Mutating a minibinder against a Rhodoferax Gfo/Idh/MocA family protein

The target, a Gfo/Idh/MocA family protein from Rhodoferax sp., had this sequence: MAIALGIIGAGNIFPAYLRTLKRSRLFRIVGVADAVPAAAQKRAEEFGLPFMTVEQLLASDASIVLNLTPPQAHHTTGLQVLNAGKHFFTEKPLAATFAQGKELVALAKRKKLRIGCAPDTFLGAGA

The starting binder was 68 residues long: DDDDDFEEILKKPKRKGVIYFDDDDDEVVVAVFVLLWLIADGGVSESLIDKIREFIEELLEERERERQ

Computed backbone of the complex, before any changes:
């Protein structure tokens, strides 16, 4: 049985993830959503995926949401995904502020949901 | 759920990107998050990504057999 994955965020990083995600029958990509619907429609068409509004994706059968939105949207998007009862994986940073990130982690723990974030190894020059 | 634990996770590069878990861990979800983390890293070999993908597929097959 395939893992139901939803994607919020249809910007420039989207193709980097989709090359790997589309190679396997592991994922059923339920839909692509973006705050700018035209961006999601373009990526959905480009990769042969269903287009959704953010609201539709949050109401869908997706169990995990991959967040590829710009950093300023991470906190709001994370709250929406977790409150919809879905696991949340996001591009770095987890949130724009420490307090926002702490809130997301606490919410995930309360709802017994997973939260994860892309590694920040490239920003640690010489680290 | 100590603030110090959260800050420590943020200070260490490996911990900053690590999936947060609790006692009711779904090992399929955990493995998927590891896979997503590896994809996001960009520098990880295709061989490792394939091994994790195969591991997840094996977990899903085992889960399906247990339901039958």
């Amino acid at each position: 049985m395939a893992i139901a994955l939803g994607i919020i965020g249809a910007g420039n990083i989207f193709p980097a993830y989709l090359r790997t995600l589309k190679r396997s029958r592991l994922f059923r990509i339920v839909g692509v959503a973006d705050a700018v619907p035209a961006a999601a429609q373009k990526r959905a068409e480009e990769f042969g995926l269903p287009f959704m509004t953010v609201e539709q994706l949050l109401a869908s059968d997706a169990s995990i949401v991959l967040n590829l939105t710009p950093p300023q949207a991470h906190h709001t998007t994370g709250l929406q995904v977790l409150n919809a009862g879905k696991h949340f994986f996001t591009e770095k940073p987890l949130a724009a502020t420490f307090a926002q990130g702490k809130e997301l982690v606490a919410l995930a723990k309360r709802k017994k949901l997973r939260i994860g974030c892309a590694p920040d190894t490239f920003l640690g020059a010489g680290a | 759920d100590d603030d110090d634990d959260f800050e420590e996770i943020l200070k260490k590069p490996k911990r900053k990107g690590v999936i947060y878990f609790d006692d009711d861990d779904d090992e399929v979800v955990v493995a998927v998050f590891v896979l997503l983390w590896l994809i996001a890293d960009g520098g990880v070999s295709e061989s490792l990504i394939d091994k994790i993908r195969e591991f997840i597929e094996e977990l899903l097959e085992e889960r399906e057999r247990e339901r039958q």

The site centred on a hydrophobic surface formed by the target's strand residues I64, F89 and I115, flanked by F27, Y17 and P119. The binder laid its second helix across this surface. The preceding binder loop ran beside target R114 and I115, and the third helix reached target R23 to L26 and I3. All structures and effects described here came from computation, not experiment.

Round 1 made L36A in the second helix, where the leucine rested against target F89. Predicted binding was far weaker, and no reliable pose emerged. Alanine probably left a gap against the aromatic ring.

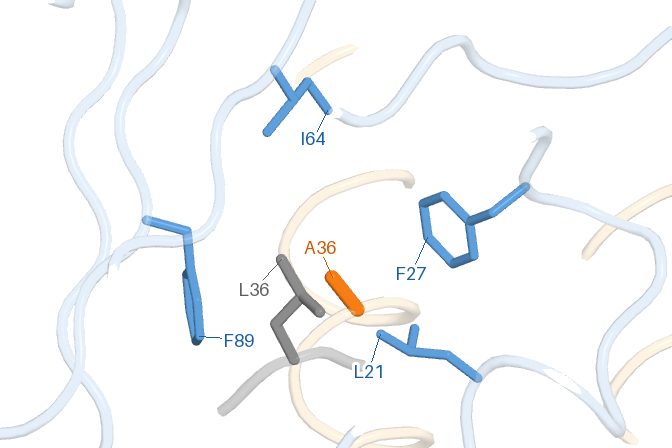
L36A near target F27, I64 and F89, with the old side chain gray, the new one orange and target residues blue. Only one of the repeated predictions is pictured each time, with dashes for its possible hydrogen bonds; the text goes by what most predictions agree on, which may be fewer bonds.

Round 2 tried D1H at the binder's N-terminus, which had no lasting contact with the target. The mutation was predicted to be neutral. Histidine found no partner either, and the parent sequence was kept.

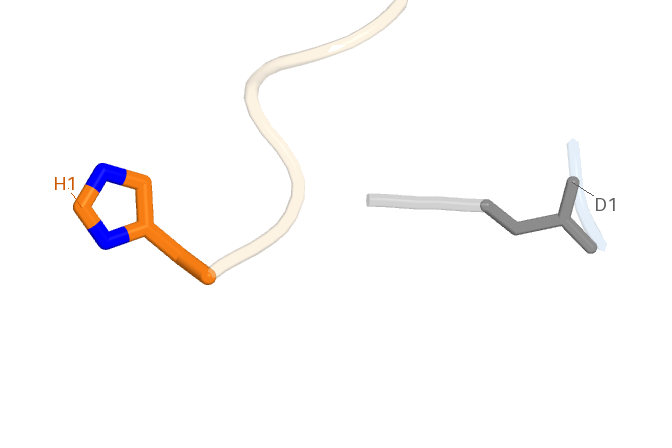
D1H, with no target residue close enough to draw.

Round 3 combined F21W+E46D. The loop phenylalanine lay against target R114, and the third-helix glutamate formed a salt bridge with target R23. Computed binding was essentially unchanged, and neither mutation was kept. Tryptophan leaned on target K112 instead, the shorter aspartate only grazed R23, and binder D25 lost its packing with R114. Either these contacts mattered little or the changes offset each other.

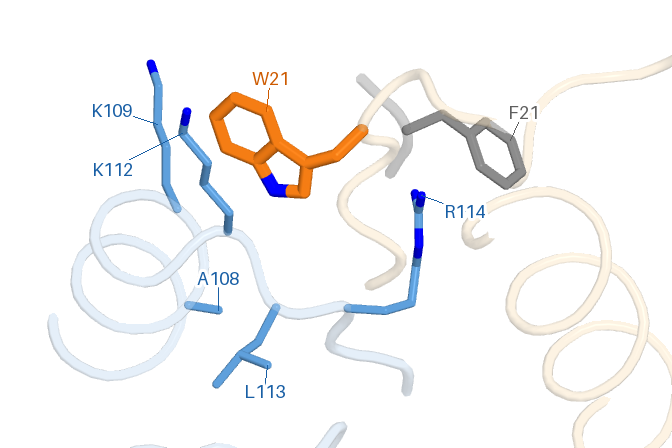
F21W near target K109, K112 and R114.

In round 4, W37Y replaced a second-helix tryptophan that covered target F89 and P119. The variant came out level in the prediction and was not retained. Tyrosine reached the same residues, suggesting that a smaller aromatic ring could do the job, although binder F21 lost touch with target R114.

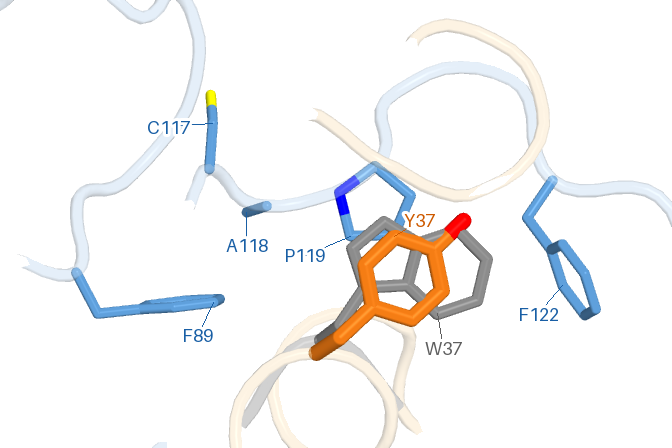
W37Y beside target F89, A118 and P119.

Round 5 introduced A40Y, where the second-helix alanine sat against target Y17 and A118. This was a much poorer predicted binder, with no dependable pose. A tyrosine ring was probably too large for the space beneath the helix.

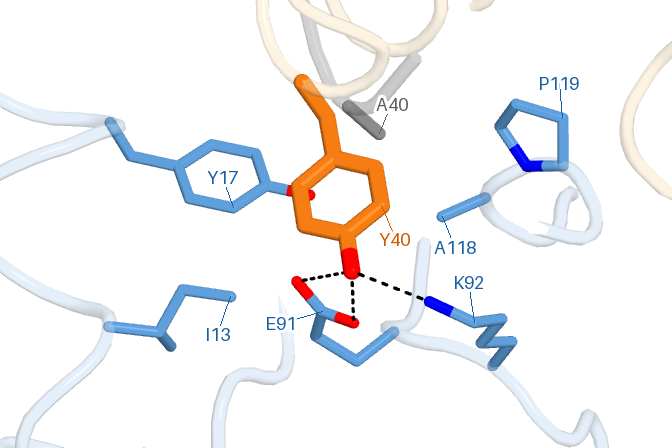
A40Y among target Y17, E91 and A118.

Round 6 paired D41K+L60K. The aspartate touched target P119 from the second helix, and the leucine touched target I3 from the third. Computed binding went up, and the double mutant became the parent sequence. K41 still lay against P119, while K60 contacted target M1 and hydrogen-bonded to its backbone. Binder I49 gained target R23 and S24, and binder R53 moved from S24 toward the like-charged target R25. The hydrogen bond and the resettled third helix may have helped, but neither lysine was tested alone.

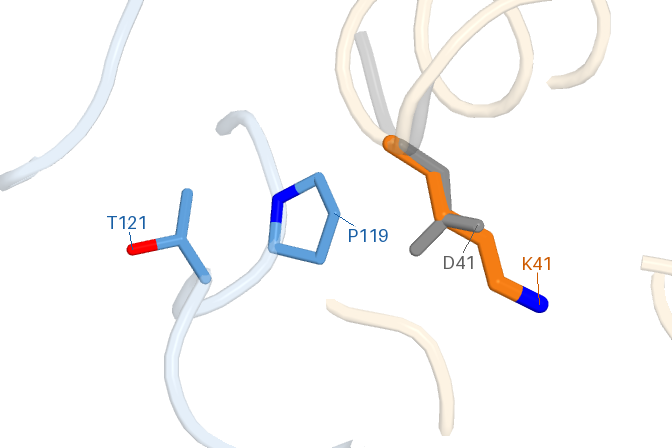
D41K beside target P119 and T121.

Round 7 made L35K+L36I, changing the leucines that met target F27 and F89, respectively. The pair was predicted to be strongly deleterious, and the model could not place the binder with confidence. A charge against F27 could have been costly, as could a beta-branched side chain in the helix; the two effects could not be separated.

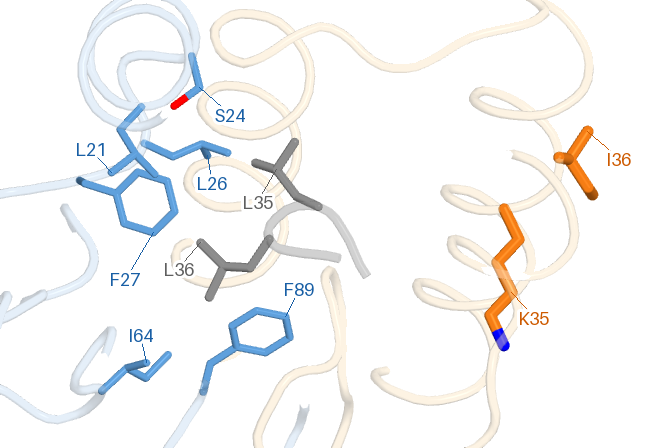
L35K+L36I laid onto the earlier pose, near target F27, I64 and F89.

Round 8 tested D25E in the binder loop, where the aspartate formed a salt bridge with target R114. The variant came out ahead in the prediction and was carried forward. Yet the glutamate only brushed R114, while binder V29 gained target I64 and binder V32 lost target I3. These contacts did not readily explain the gain, though they suggested that this particular salt bridge was dispensable.

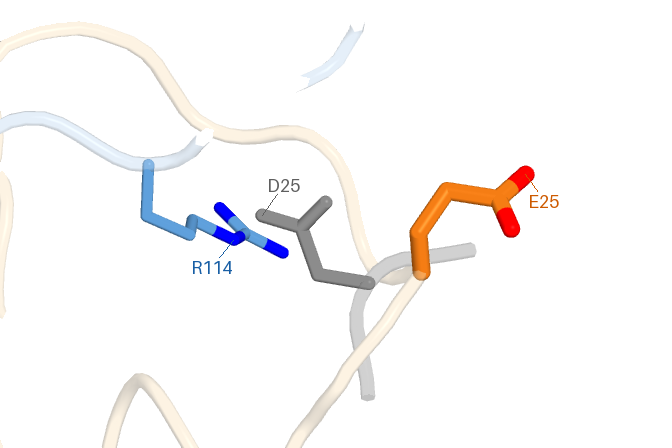
D25E beside target R114.

Round 9 brought F33L to the middle of the second helix. The phenylalanine nestled among target I64, H87, F88, F89, R114, I115 and G116. Predicted binding was weaker. Leucine retained only F89 and R114, and the binder loop shifted register: G17 replaced V18 in backbone pairing with target C117, and I19 took over target V105 from Y20. The broad, flat ring apparently filled this hollow better and may also have positioned the loop.

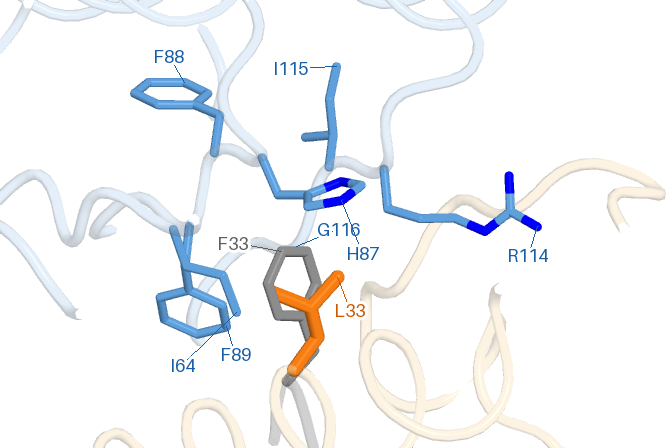
F33L among target I64, H87, F89 and R114.

In round 10, A40L replaced the alanine facing target Y17 and A118. Computed binding went down. Leucine additionally reached target L66, F89 and E91, but binder V18 lost its backbone bond to target C117, and binder Y20 lost target G116 and C117. As with tyrosine, the extra bulk probably did not fit, and the new contacts came at the loop's expense.

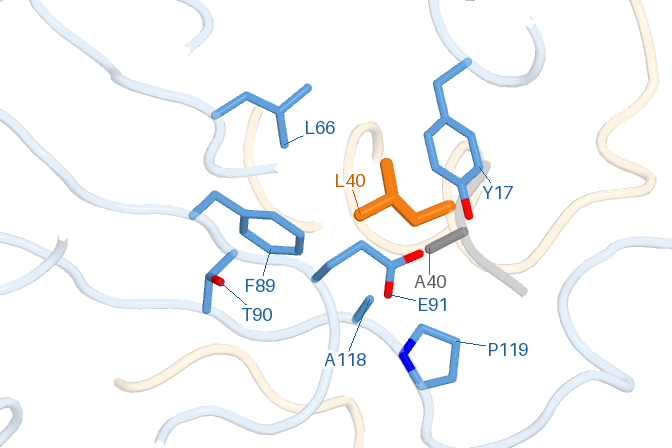
A40L among target Y17, L66, F89, E91 and A118.

Round 11 tried W37D, with the tryptophan now spanning target F89, A118 and P119. The result was a poorer predicted binder. Aspartate still touched F89 and P119 but not A118; binder V18 again lost target C117, and binder Y20 left target L94 and V105. Since tyrosine had been tolerated, this nonpolar patch seemed to prefer an aromatic face to a small carboxylate.

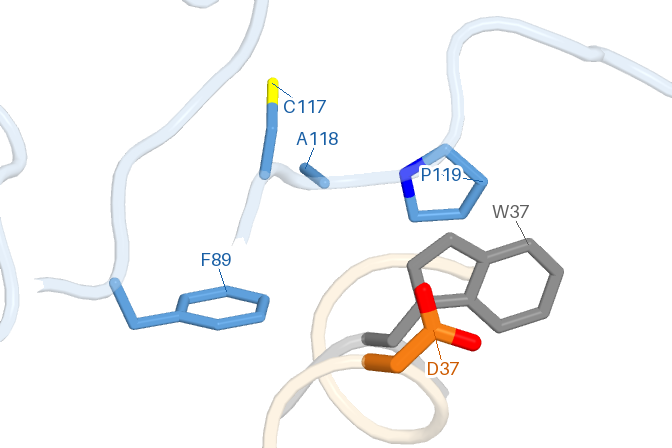
W37D beside target F89, A118 and P119.

Round 12 combined D26G+F33W. The loop aspartate lightly touched target H87 and R114, and the phenylalanine filled the hollow between target I64, F89 and I115. The variant fell far behind in the prediction and had no trustworthy pose. Tryptophan may have overfilled the hollow, or glycine may have loosened the approach to the helix.

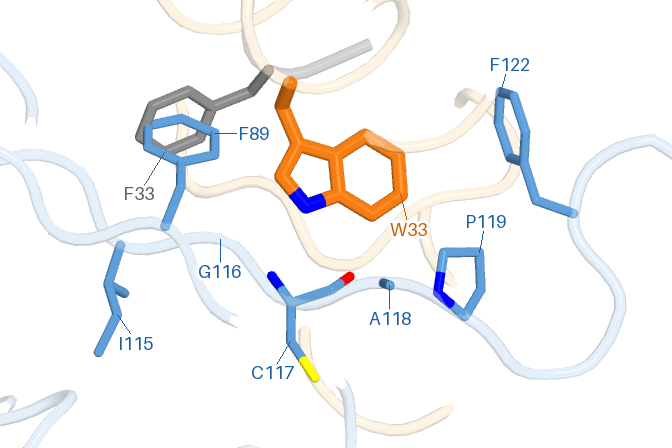
F33W near target F89, I115 and G116.

Round 13 made L36A+K41F, at residues lying against target F89 and P119, respectively. Predicted binding was much weaker, again without a settled pose. L36A alone had done the same in round 1, so it probably sufficed here, and the phenylalanine offered no evident rescue.

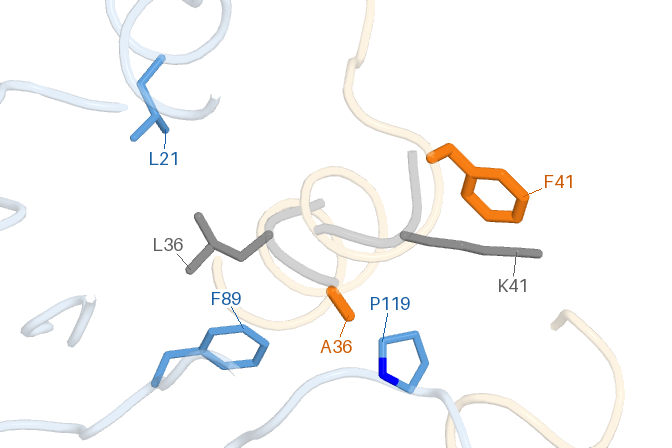
L36A+K41F near target L21, F89 and P119.

In round 14, L36Y put an aromatic ring in place of the leucine contacting target F89. Computed binding dropped sharply, and no convincing complex was found. With alanine and the isoleucine-containing pair also faring badly, the position appeared to need leucine's particular size and shape, beyond mere hydrophobicity.

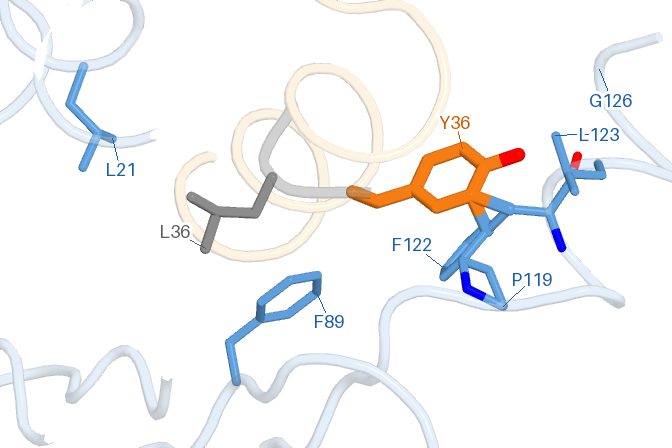
L36Y near target L21, F89 and P119.

Round 15 tested E57Q in the third helix, where the glutamate lay against target L26. The mutation was predicted to be deleterious. Glutamine made no persistent contact, and binder E46 lost its packing with target R23, though binder V32 regained target I3. The negative charge may have helped hold this helix along the target's arginine-rich edge.

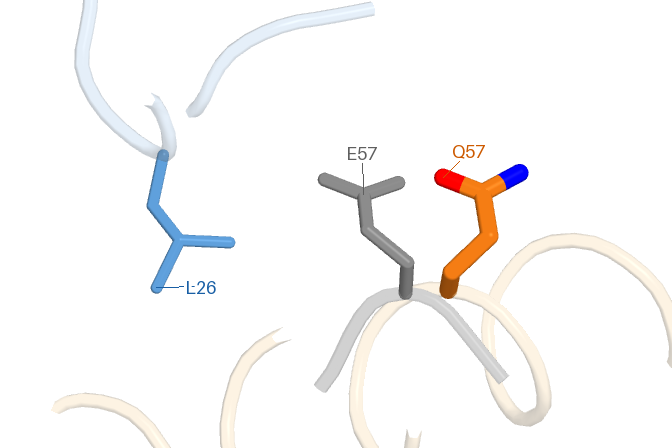
E57Q beside target L26.

Round 16 introduced K60Y, replacing the lysine that hydrogen-bonded to the backbone of target M1. This was a far poorer predicted binder. Tyrosine lay against M1 without that bond, and the distant binder Y20 lost target L94, V105 and G116. The original leucine had also lacked the bond, so so large a drop may have reflected the bulky ring disturbing the overall pose.

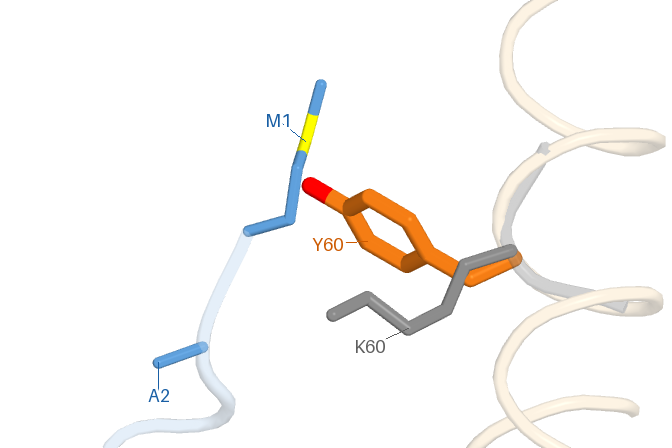
K60Y beside target M1 and A2.

Round 17 made E7M in the first helix, at a glutamate with no stable target contact. Predicted binding was stronger, and this became the parent sequence. Methionine stayed clear of the target too. Binder E25 gained a hydrogen bond involving the backbone with target R114, while binder Y20 lost its backbone pairing with target I115. The effect was presumably indirect, and the contacts did not account for it.

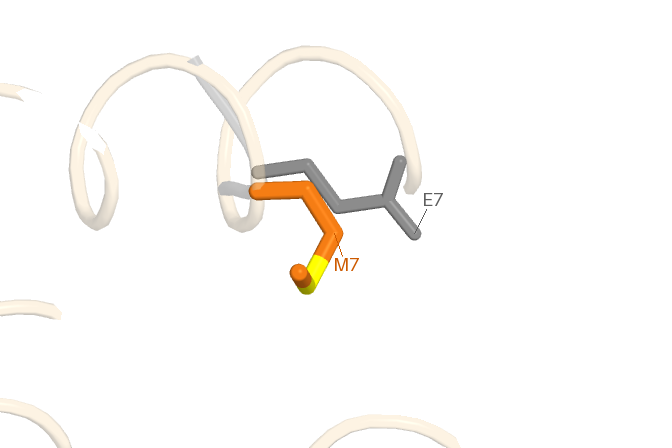
E7M, with no target residue within drawing range.

Round 18 paired V30I+F33V. The valine touched target R114, and the phenylalanine occupied its hollow beside target I64, H87 and F89. The pair came out far behind in the prediction. I30 scarcely reached R114, V33 kept only F89, and the binder loop lost its hold on target C117, L94 and V105. The resemblance to F33L suggested an underfilled hollow, although V30I may have contributed.

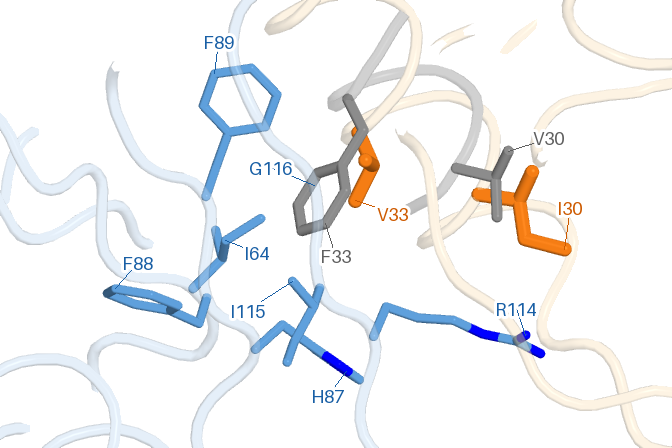
V30I+F33V near target I64, H87, F89 and R114.

Round 19 tried D23E, lengthening a loop aspartate that formed a salt bridge with target R114. Computed binding went down. Glutamate had no steady partner, and binder E25 lost its hydrogen bond to R114. The charge was unchanged, so the shorter side chain probably placed the carboxylate better.

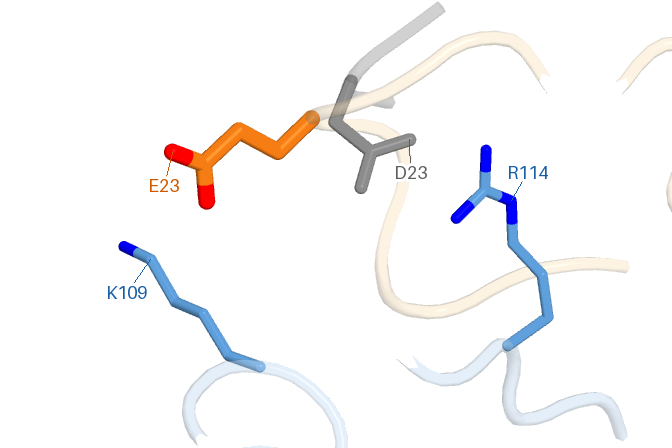
D23E near target K109 and R114.

The best design carried E7M+D25E+D41K+L60K. It was a far better predicted binder than the start, with a confidently modelled interface, and its sequence was: DDDDDFMEILKKPKRKGVIYFDDDEDEVVVAVFVLLWLIAKGGVSESLIDKIREFIEELKEERERERQ

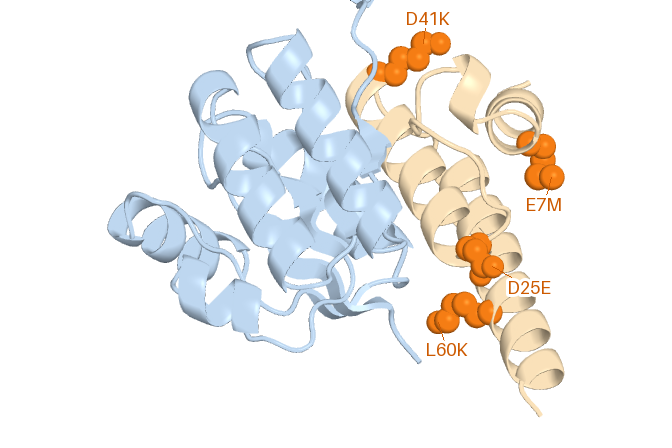
The final complex, with the target pale blue, the binder pale orange and the mutated side chains as orange spheres.

Against this target, the predictions favored a closely fitted hydrophobic second helix: phenylalanine at binder position 33 in the hollow by target I64, H87 and F89, leucine at 36 against F89, tryptophan or tyrosine at 37 over P119, and a small alanine at 40 against Y17 and A118. They also favored a loop in register along the target strand, with binder V18 paired to target C117 and binder Y20 against target L94 and V105, contacts that were repeatedly lost in poorer predicted binders.

Around that core, the preferred binder residues were aspartate at 23 for target R114, glutamate at 25 and 57, and the jointly introduced lysines at 41 and 60. Methionine at 7 helped for unclear reasons. The predictions argued against resizing 33 or 36, a carboxylate at 37, bulk at 40 and tyrosine at 60. All the retained mutations lay outside the hydrophobic core, where no substitution improved computed binding.